The target was the bacterial large ribosomal subunit protein bL21.

Target sequence: MLAVIATGGKQYLVKNGEVLKIEKLEVVAGDKVNFDKVLLMADDDGSNAKVGTPYLDGVKVEANVVRQGKNRTLRVEKFKRKVRYHKVHGQRQRFTEVKFA

Starting antibody Fv, numbered sequentially along each chain: VH: EVQLQESGPSLVKPSQTLSLTCSVTGDSITKRNWSWIRKFPGNKLEYMGYIDYKGNTFYHPSLKSRISITRDTSKNQYYLQLNSVTTEDTATYYCASNPLDVWGAGTTVTVSS VL: DIVLTQSPATLSVTPGDSVSLSCRASQSVGKIIHWYQQKSHESPRLLIKYSLFQNSGIPSRFSGSGSGTDFTLSINSVETEDFGMYFCQQAFGKLSTFGGGTKLEIK

Predicted structure:
Amino acid sequence: MLAVIATGGKQYLVKNGEVLKIEKLEVVAGDKVNFDKVLLMADDDGSNAKVGTPYLDGVKVEANVVRQGKNRTLRVEKFKRKVRYHKVHGQRQRFTEVKFA
Amino acid sequence: EVQLQESGPSLVKPSQTLSLTCSVTGDSITKRNWSWIRKFPGNKLEYMGYIDYKGNTFYHPSLKSRISITRDTSKNQYYLQLNSVTTEDTATYYCASNPLDVWGAGTTVTVSS
Amino acid sequence: DIVLTQSPATLSVTPGDSVSLSCRASQSVGKIIHWYQQKSHESPRLLIKYSLFQNSGIPSRFSGSGSGTDFTLSINSVETEDFGMYFCQQAFGKLSTFGGGTKLEIK
Repeated sequence: MLAVIATGGKQYLVKNGEVLKIEKLEVVAGDKVNFDKVLLMADDDGSNAKVGTPYLDGVKVEANVVRQGKNRTLRVEKFKRKVRYHKVHGQRQRFTEVKFA
Repeated sequence: EVQLQESGPSLVKPSQTLSLTCSVTGDSITKRNWSWIRKFPGNKLEYMGYIDYKGNTFYHPSLKSRISITRDTSKNQYYLQLNSVTTEDTATYYCASNPLDVWGAGTTVTVSS
Repeated sequence: DIVLTQSPATLSVTPGDSVSLSCRASQSVGKIIHWYQQKSHESPRLLIKYSLFQNSGIPSRFSGSGSGTDFTLSINSVETEDFGMYFCQQAFGKLSTFGGGTKLEIK
């Protein structure tokens, strides 16, 4: 099964068994999560695609939470000049890693 | 079959407000998200923003201070307002469903004194 | 902003040739890429959605592939009606962006 989900202001095309980093959710490792904003559902080969307008009613995609984490951000050139990058908002992006059933 | 048609002026003077209407037929505007996109001379496309099925909006950050997208569900129309236009706003303006699978015919707007 | 770079800018071919058009993203967009055709004086026409899914009514000679940052639109055996502009669009986040386009023209 292939699906397009919307979560955290982003969209993801996912398949069964896939492990994917998504925008952070307030969950813990081992939790199950259901995504109810589903824009497309299709068979594994892409056939029989159903398209939401914008979301498919009554459709949910389940995943298991693998871990929480942070992405690495590198601004080495600007730091070497000893210039503070206050306008860059140097906070590392958090993510939730999930595995789709 | 969903159809979209833009309407509004073809010529707007600098510093004025550009106002466009998108008329939607074949479905209720409360059942989809709706976008405004423009194409500049030279074939550059810019996504201006959208209004979602609940009436919430998202705008391109470079336009946020002067853009407004609204809708009238009783007329099945949604609207673009772009304040304080300059010649750089000369473009063909399209309304489109979101995701982008139905586009209006487009309306060319020239900003010139 | 996620920048999409399309190449080549112009592709000159003879009808019957098979071609590939490239779209490269400045950061990963997963598979959230759409492909459009625009002929002169027409509005854009959606060809491929979500990198892989052919839109309704689109000829089977159009197909899409790619994930992450590198995406391809393939046209198997170009027909005379296929000449025009081709654009990719990412919709990964709320701010959607378009590539600069590839012009497909007759050689």

Every structure, gain, loss and tie described here was estimated by computation, and none was measured.

## Step 1: light L52F

Light L52F was flagged as probably tighter in predicted binding than the starting design. The leucine, in CDR-L2, had only grazed target L13, whereas phenylalanine packed against both L2 and L13. The larger ring likely covered more of these two greasy strand residues. This variant became the template, the best design so far and the base for further mutations.

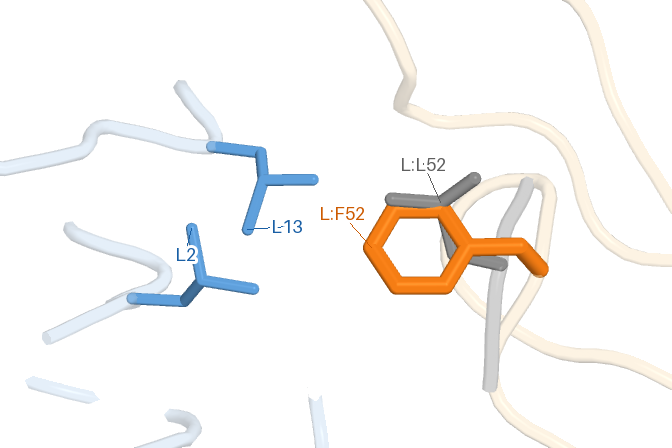
Light L52F beside target L2 and L13, with the old side chain gray, the new one orange and target residues blue. Dashes in these pictures mark polar contacts in a single prediction; a bond that most other predictions lack is treated as absent in the text.

## Step 2: light I32Y

Light I32Y entered as a large predicted regression from the template. The isoleucine, in CDR-L1, had rested against target Q11 and Y12, and with tyrosine the complex could not be placed reliably. A long, rigid ring may not have fitted so close to that strand.

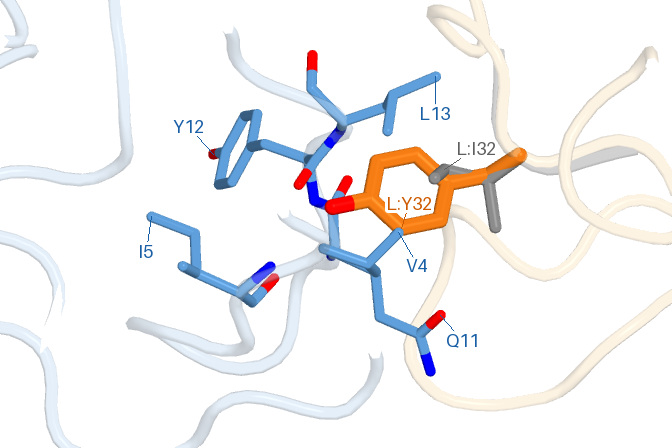
Light I32Y, laid onto the template's pose, near target Q11, Y12 and L13.

## Step 3: heavy K31F/light F92W

Together, heavy K31F/light F92W severely hindered predicted binding. Heavy K31 had only brushed target T53 and P54. Light F92, in CDR-L3, had packed against target K10 and Y12 and made a backbone-to-backbone hydrogen bond with Q11. The variant had no dependable pose. Tryptophan might have crowded that strand pairing, but neither mutation was tested alone.

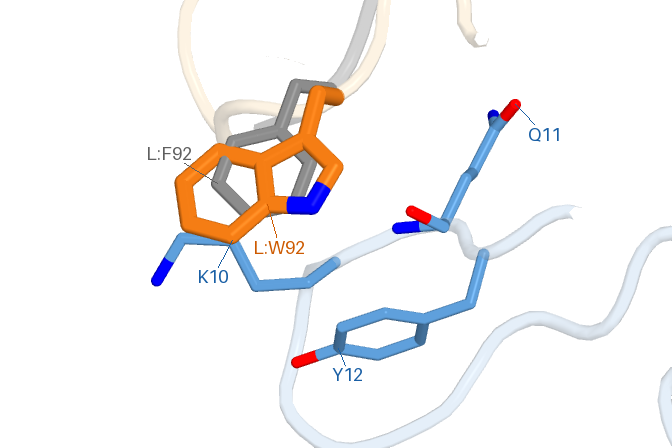
Light F92W, laid onto the template's pose, beside target K10, Q11 and Y12.

## Step 4: heavy Y53F

The heavy Y53F variant performed far worse than the template in the predictions. The CDR-H2 tyrosine had lain against P54 and Y55 in a target loop, and removing just its hydroxyl left the binding mode uncertain. No hydrogen bond to the target had been seen from that group, so the contacts did not explain the loss.

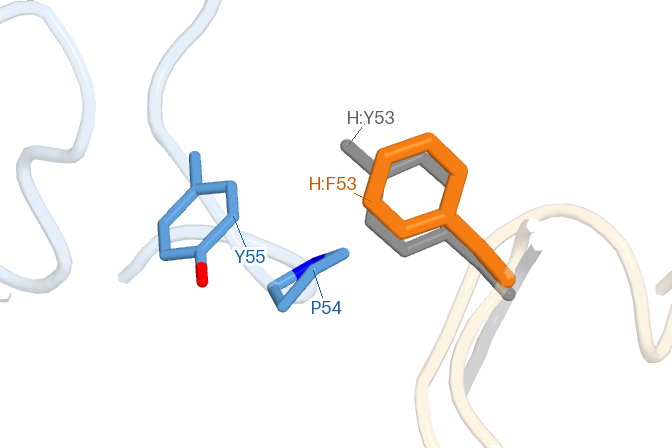
Heavy Y53F beside target P54 and Y55.

## Step 5: heavy N56D

Heavy N56D seemed to leave predicted affinity intact. Neither asparagine nor aspartate at this CDR-H2 position kept steady contact with the target, so the new negative charge probably had nothing to act on. The template was kept.

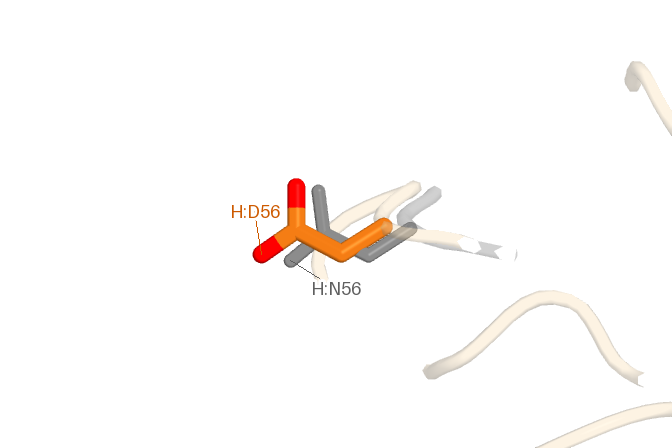
Heavy N56D, with no target residue close enough to be drawn.

## Step 6: light I32L

Carrying light I32L, the binder underperformed the template in predicted binding by a wide margin. Isoleucine's packing on target Q11 and Y12 gave way to an unreliable pose. Leucine is equally large and similarly hydrophobic but branches one carbon farther out, which suggested that shape mattered here, and that bulk alone might not account for the tyrosine result.

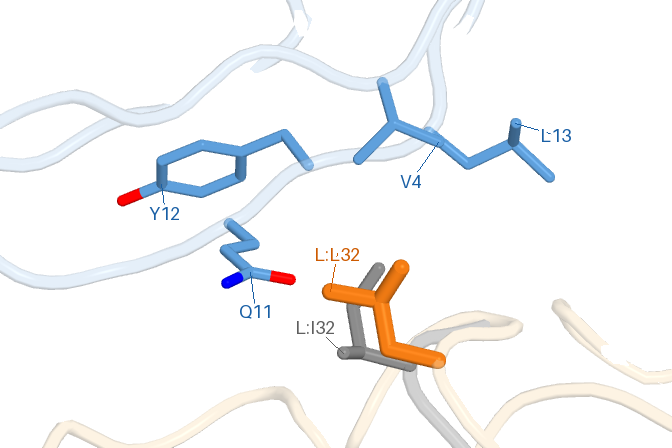
Light I32L among target V4, Q11, Y12 and L13.

## Step 7: light I32M/F52A

Light I32M/F52A was flagged as probably much looser than the template, with no trustworthy modelled pose. Flexible methionine replaced the branched residue against target Q11 and Y12, while alanine removed the ring that had covered L2 and L13. Both positions had already proved sensitive, so either mutation could have been responsible.

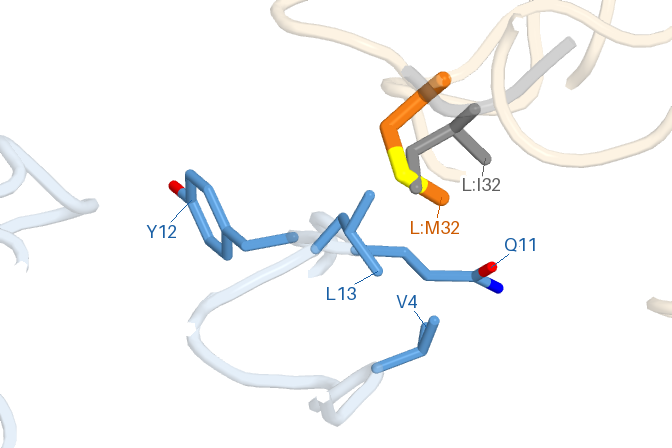
Light I32M among target V4, Q11, Y12 and L13.

## Step 8: light F53L

Light F53L registered no real predicted change from the template and was not kept. This CDR-L2 phenylalanine had touched target L2, L13, L40, A42, G46 and A49, while leucine reached only L40 and G46. The ring's wider reach apparently added little.

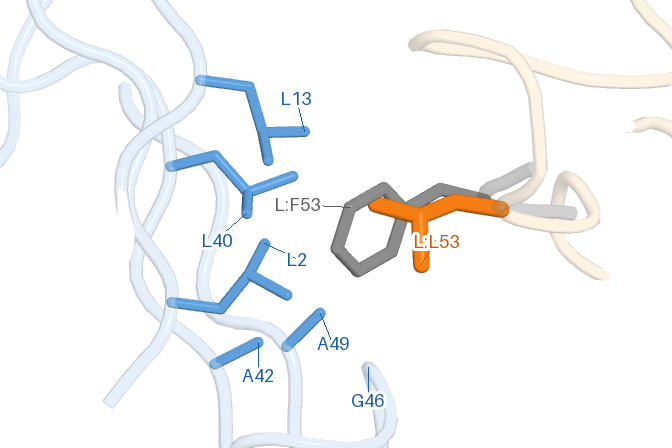
Light F53L with target L2, L13, L40, A42, G46 and A49.

## Step 9: light F53I

For this binder, light F53I helped predicted binding, and it joined light F52 in the template. Isoleucine gave up the ring's broad footprint and packed only on target L40 and G46, just as leucine had. The contacts therefore did not explain its advantage. Branching nearer the backbone may have given a snugger fit or steadied the CDR loop.

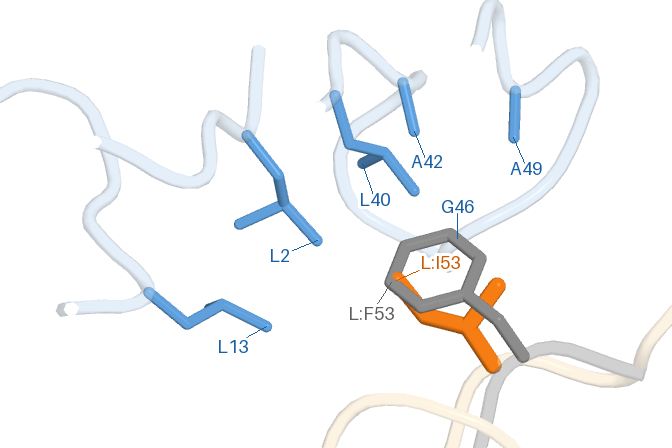
Light F53I with target L2, L13, L40, A42, G46 and A49.

## Step 10: light F92L

Against the target, the light F92L variant was predicted to perform worse than the template. Leucine kept the backbone hydrogen bond with target Q11 but lost phenylalanine's packing on K10 and Y12. The ring thus appeared to contribute in its own right, plausibly by offering a flat face to the lysine's hydrocarbon stem and the tyrosine.

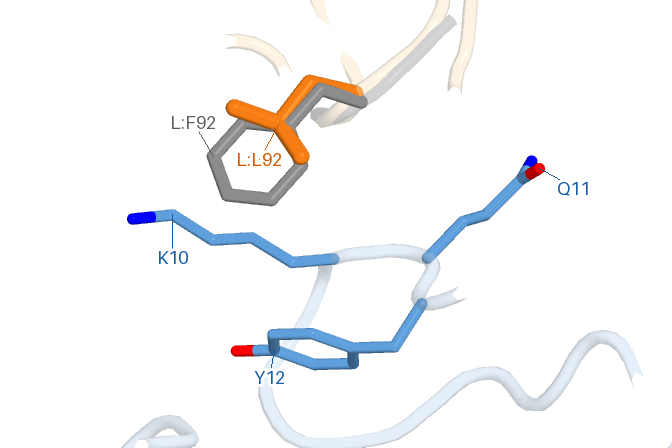
Light F92L beside target K10, Q11 and Y12.

## Step 11: light Y50H/I53V

Light Y50H/I53V seemed to diminish predicted affinity sharply and left the pose in doubt. Light Y50 had packed on target V4 and L40, and light I53 on L40 and G46. Both replacements were smaller, and histidine was also more polar, so the pair may have uncovered the hydrophobic patch around L40. Their separate effects were unknown.

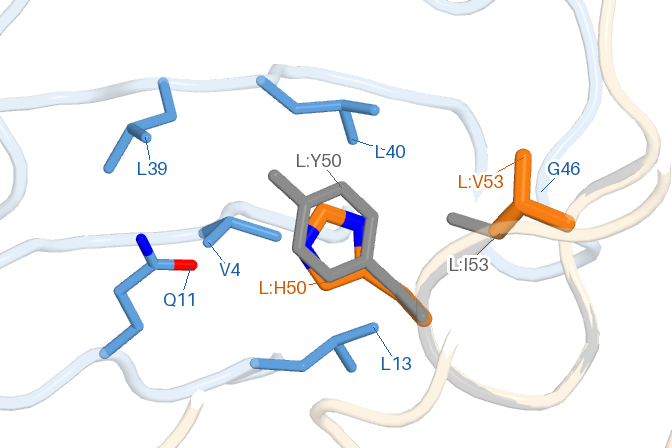
Light Y50H/I53V, laid onto the template's pose, near target V4, L40 and G46.

## Step 12: light I32F/I53N

With light I32F/I53N, the binder fell far short of the template in predicted binding, and no reliable complex emerged. Phenylalanine put a ring where isoleucine had met target Q11 and Y12, echoing step 2. Asparagine put a polar amide where the other isoleucine had met L40 and G46. Either was a plausible cause.

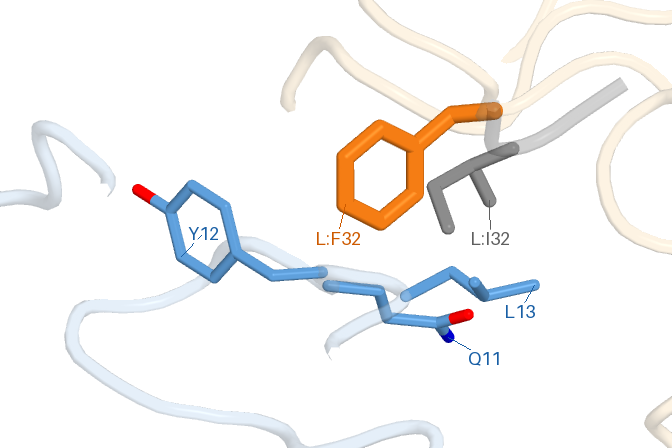
Light I32F, laid onto the template's pose, beside target Q11, Y12 and L13.

## Step 13: heavy S28L

Heavy S28L came out as probably indistinguishable from the template in predicted binding. Neither residue at this CDR-H1 position touched the target consistently, so the added hydrophobic surface presumably went unused. The serine stayed.

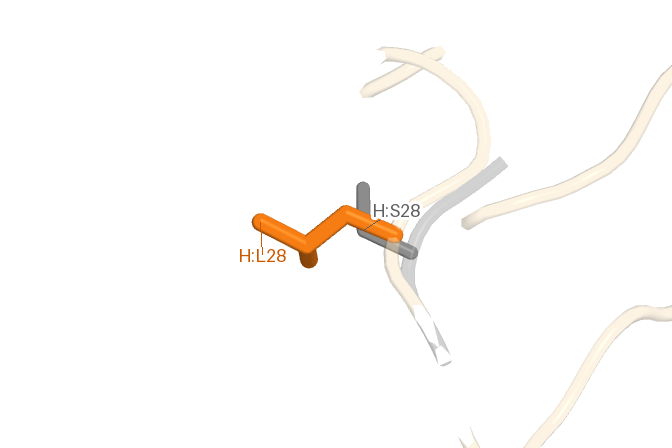
Heavy S28L, with no target residue near enough to be shown.

## Step 14: light F52Y

Light F52Y marked a predicted regression from the template. Tyrosine still packed on target L13 but no longer on L2. Its hydroxyl may have been costly to bury against leucine and shifted the ring away. This agreed with step 1, where gaining the L2 contact had accompanied an improvement.

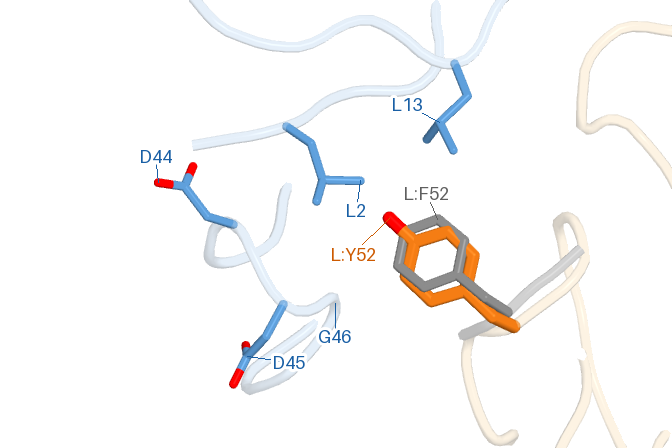
Light F52Y near target L2, L13, D44, D45 and G46.

## Step 15: light G30N/G93E

Light G30N/G93E helped predicted binding, and both mutations entered the template. Light G30, in CDR-L1, had made no lasting contact, but asparagine packed on target Y12 and hydrogen-bonded to the backbone of L13. Light E93, like the glycine before it, only skimmed target G9 and K10. The new contacts pointed to the asparagine, whose amide suited an exposed strand edge, but no variant separated the two.

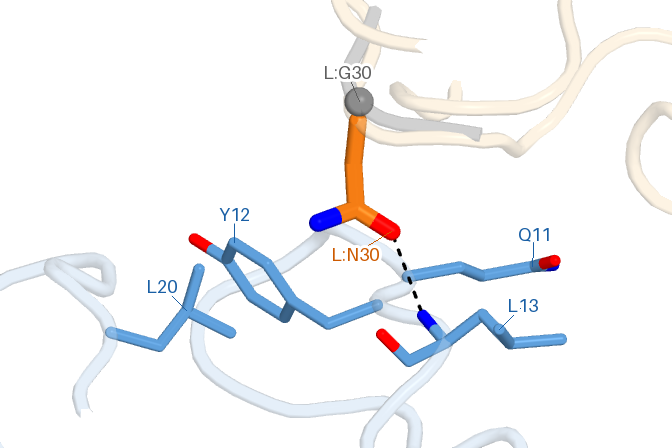
Light G30N near target Q11, Y12, L13 and L20.

## Step 16: light A91N

The light A91N variant performed on par with the template in the predictions and was not kept. Alanine and asparagine at this CDR-L3 position each made only glancing contact with target Q11, and the amide gained no hydrogen bond to the target.

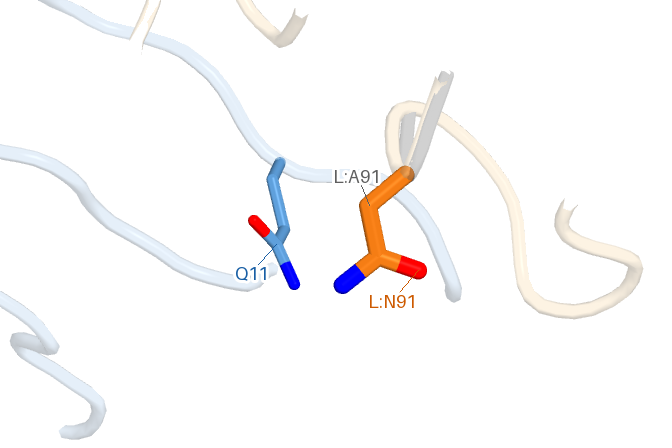
Light A91N beside target Q11.

## What the target wanted

The best design was the template from step 15, carrying light G30N/L52F/F53I/G93E. It was predicted to bind far better than the starting design, with a confidently modelled interface.

Final sequence: VH: EVQLQESGPSLVKPSQTLSLTCSVTGDSITKRNWSWIRKFPGNKLEYMGYIDYKGNTFYHPSLKSRISITRDTSKNQYYLQLNSVTTEDTATYYCASNPLDVWGAGTTVTVSS VL: DIVLTQSPATLSVTPGDSVSLSCRASQSVNKIIHWYQQKSHESPRLLIKYSFIQNSGIPSRFSGSGSGTDFTLSINSVETEDFGMYFCQQAFEKLSTFGGGTKLEIK

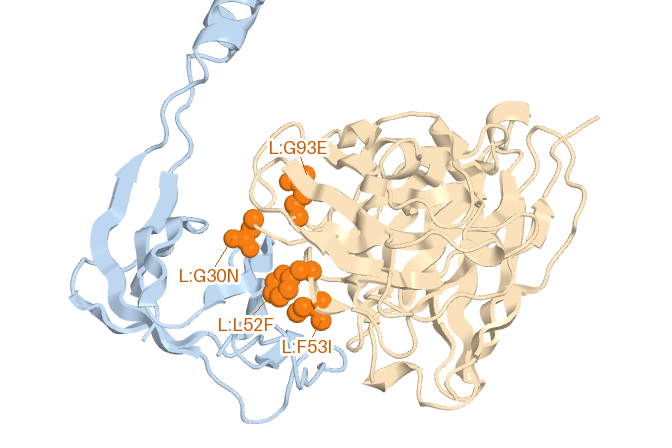
The whole final complex, with the target pale blue, the binder pale orange and side chains that differ from the start as orange spheres.

The predictions favored a close fit along the target strand from K10 to L13, supplied by the light chain. Light 92 did best as phenylalanine, with its ring on K10 and Y12 and its backbone bonded to Q11. Light 32 needed isoleucine against Q11 and Y12, and every variant that replaced it fell sharply. Light K31 packed on L13, and light N30 offered an amide to that residue's backbone, though its benefit was seen only alongside light E93.

On the target's hydrophobic surface, the predictions favored nonpolar side chains of particular shapes: phenylalanine at light 52 across L2 and L13, and isoleucine at light 53 on L40 and G46, with the ring of light Y50 over V4 and L40. On the target loop from T53 to Y55, heavy R32, N33 and Y53 made the contacts, and heavy 53 preferred tyrosine to phenylalanine.

The predictions argued against reshaping light 32, dropping the ring at light 92, adding a hydroxyl at light 52 or removing one at heavy 53. Smaller or more polar residues around target L40 looked risky, although that evidence came only from paired mutations. The substitutions at heavy 28, heavy 56 and light 91, which had little or no contact with the target, gained nothing.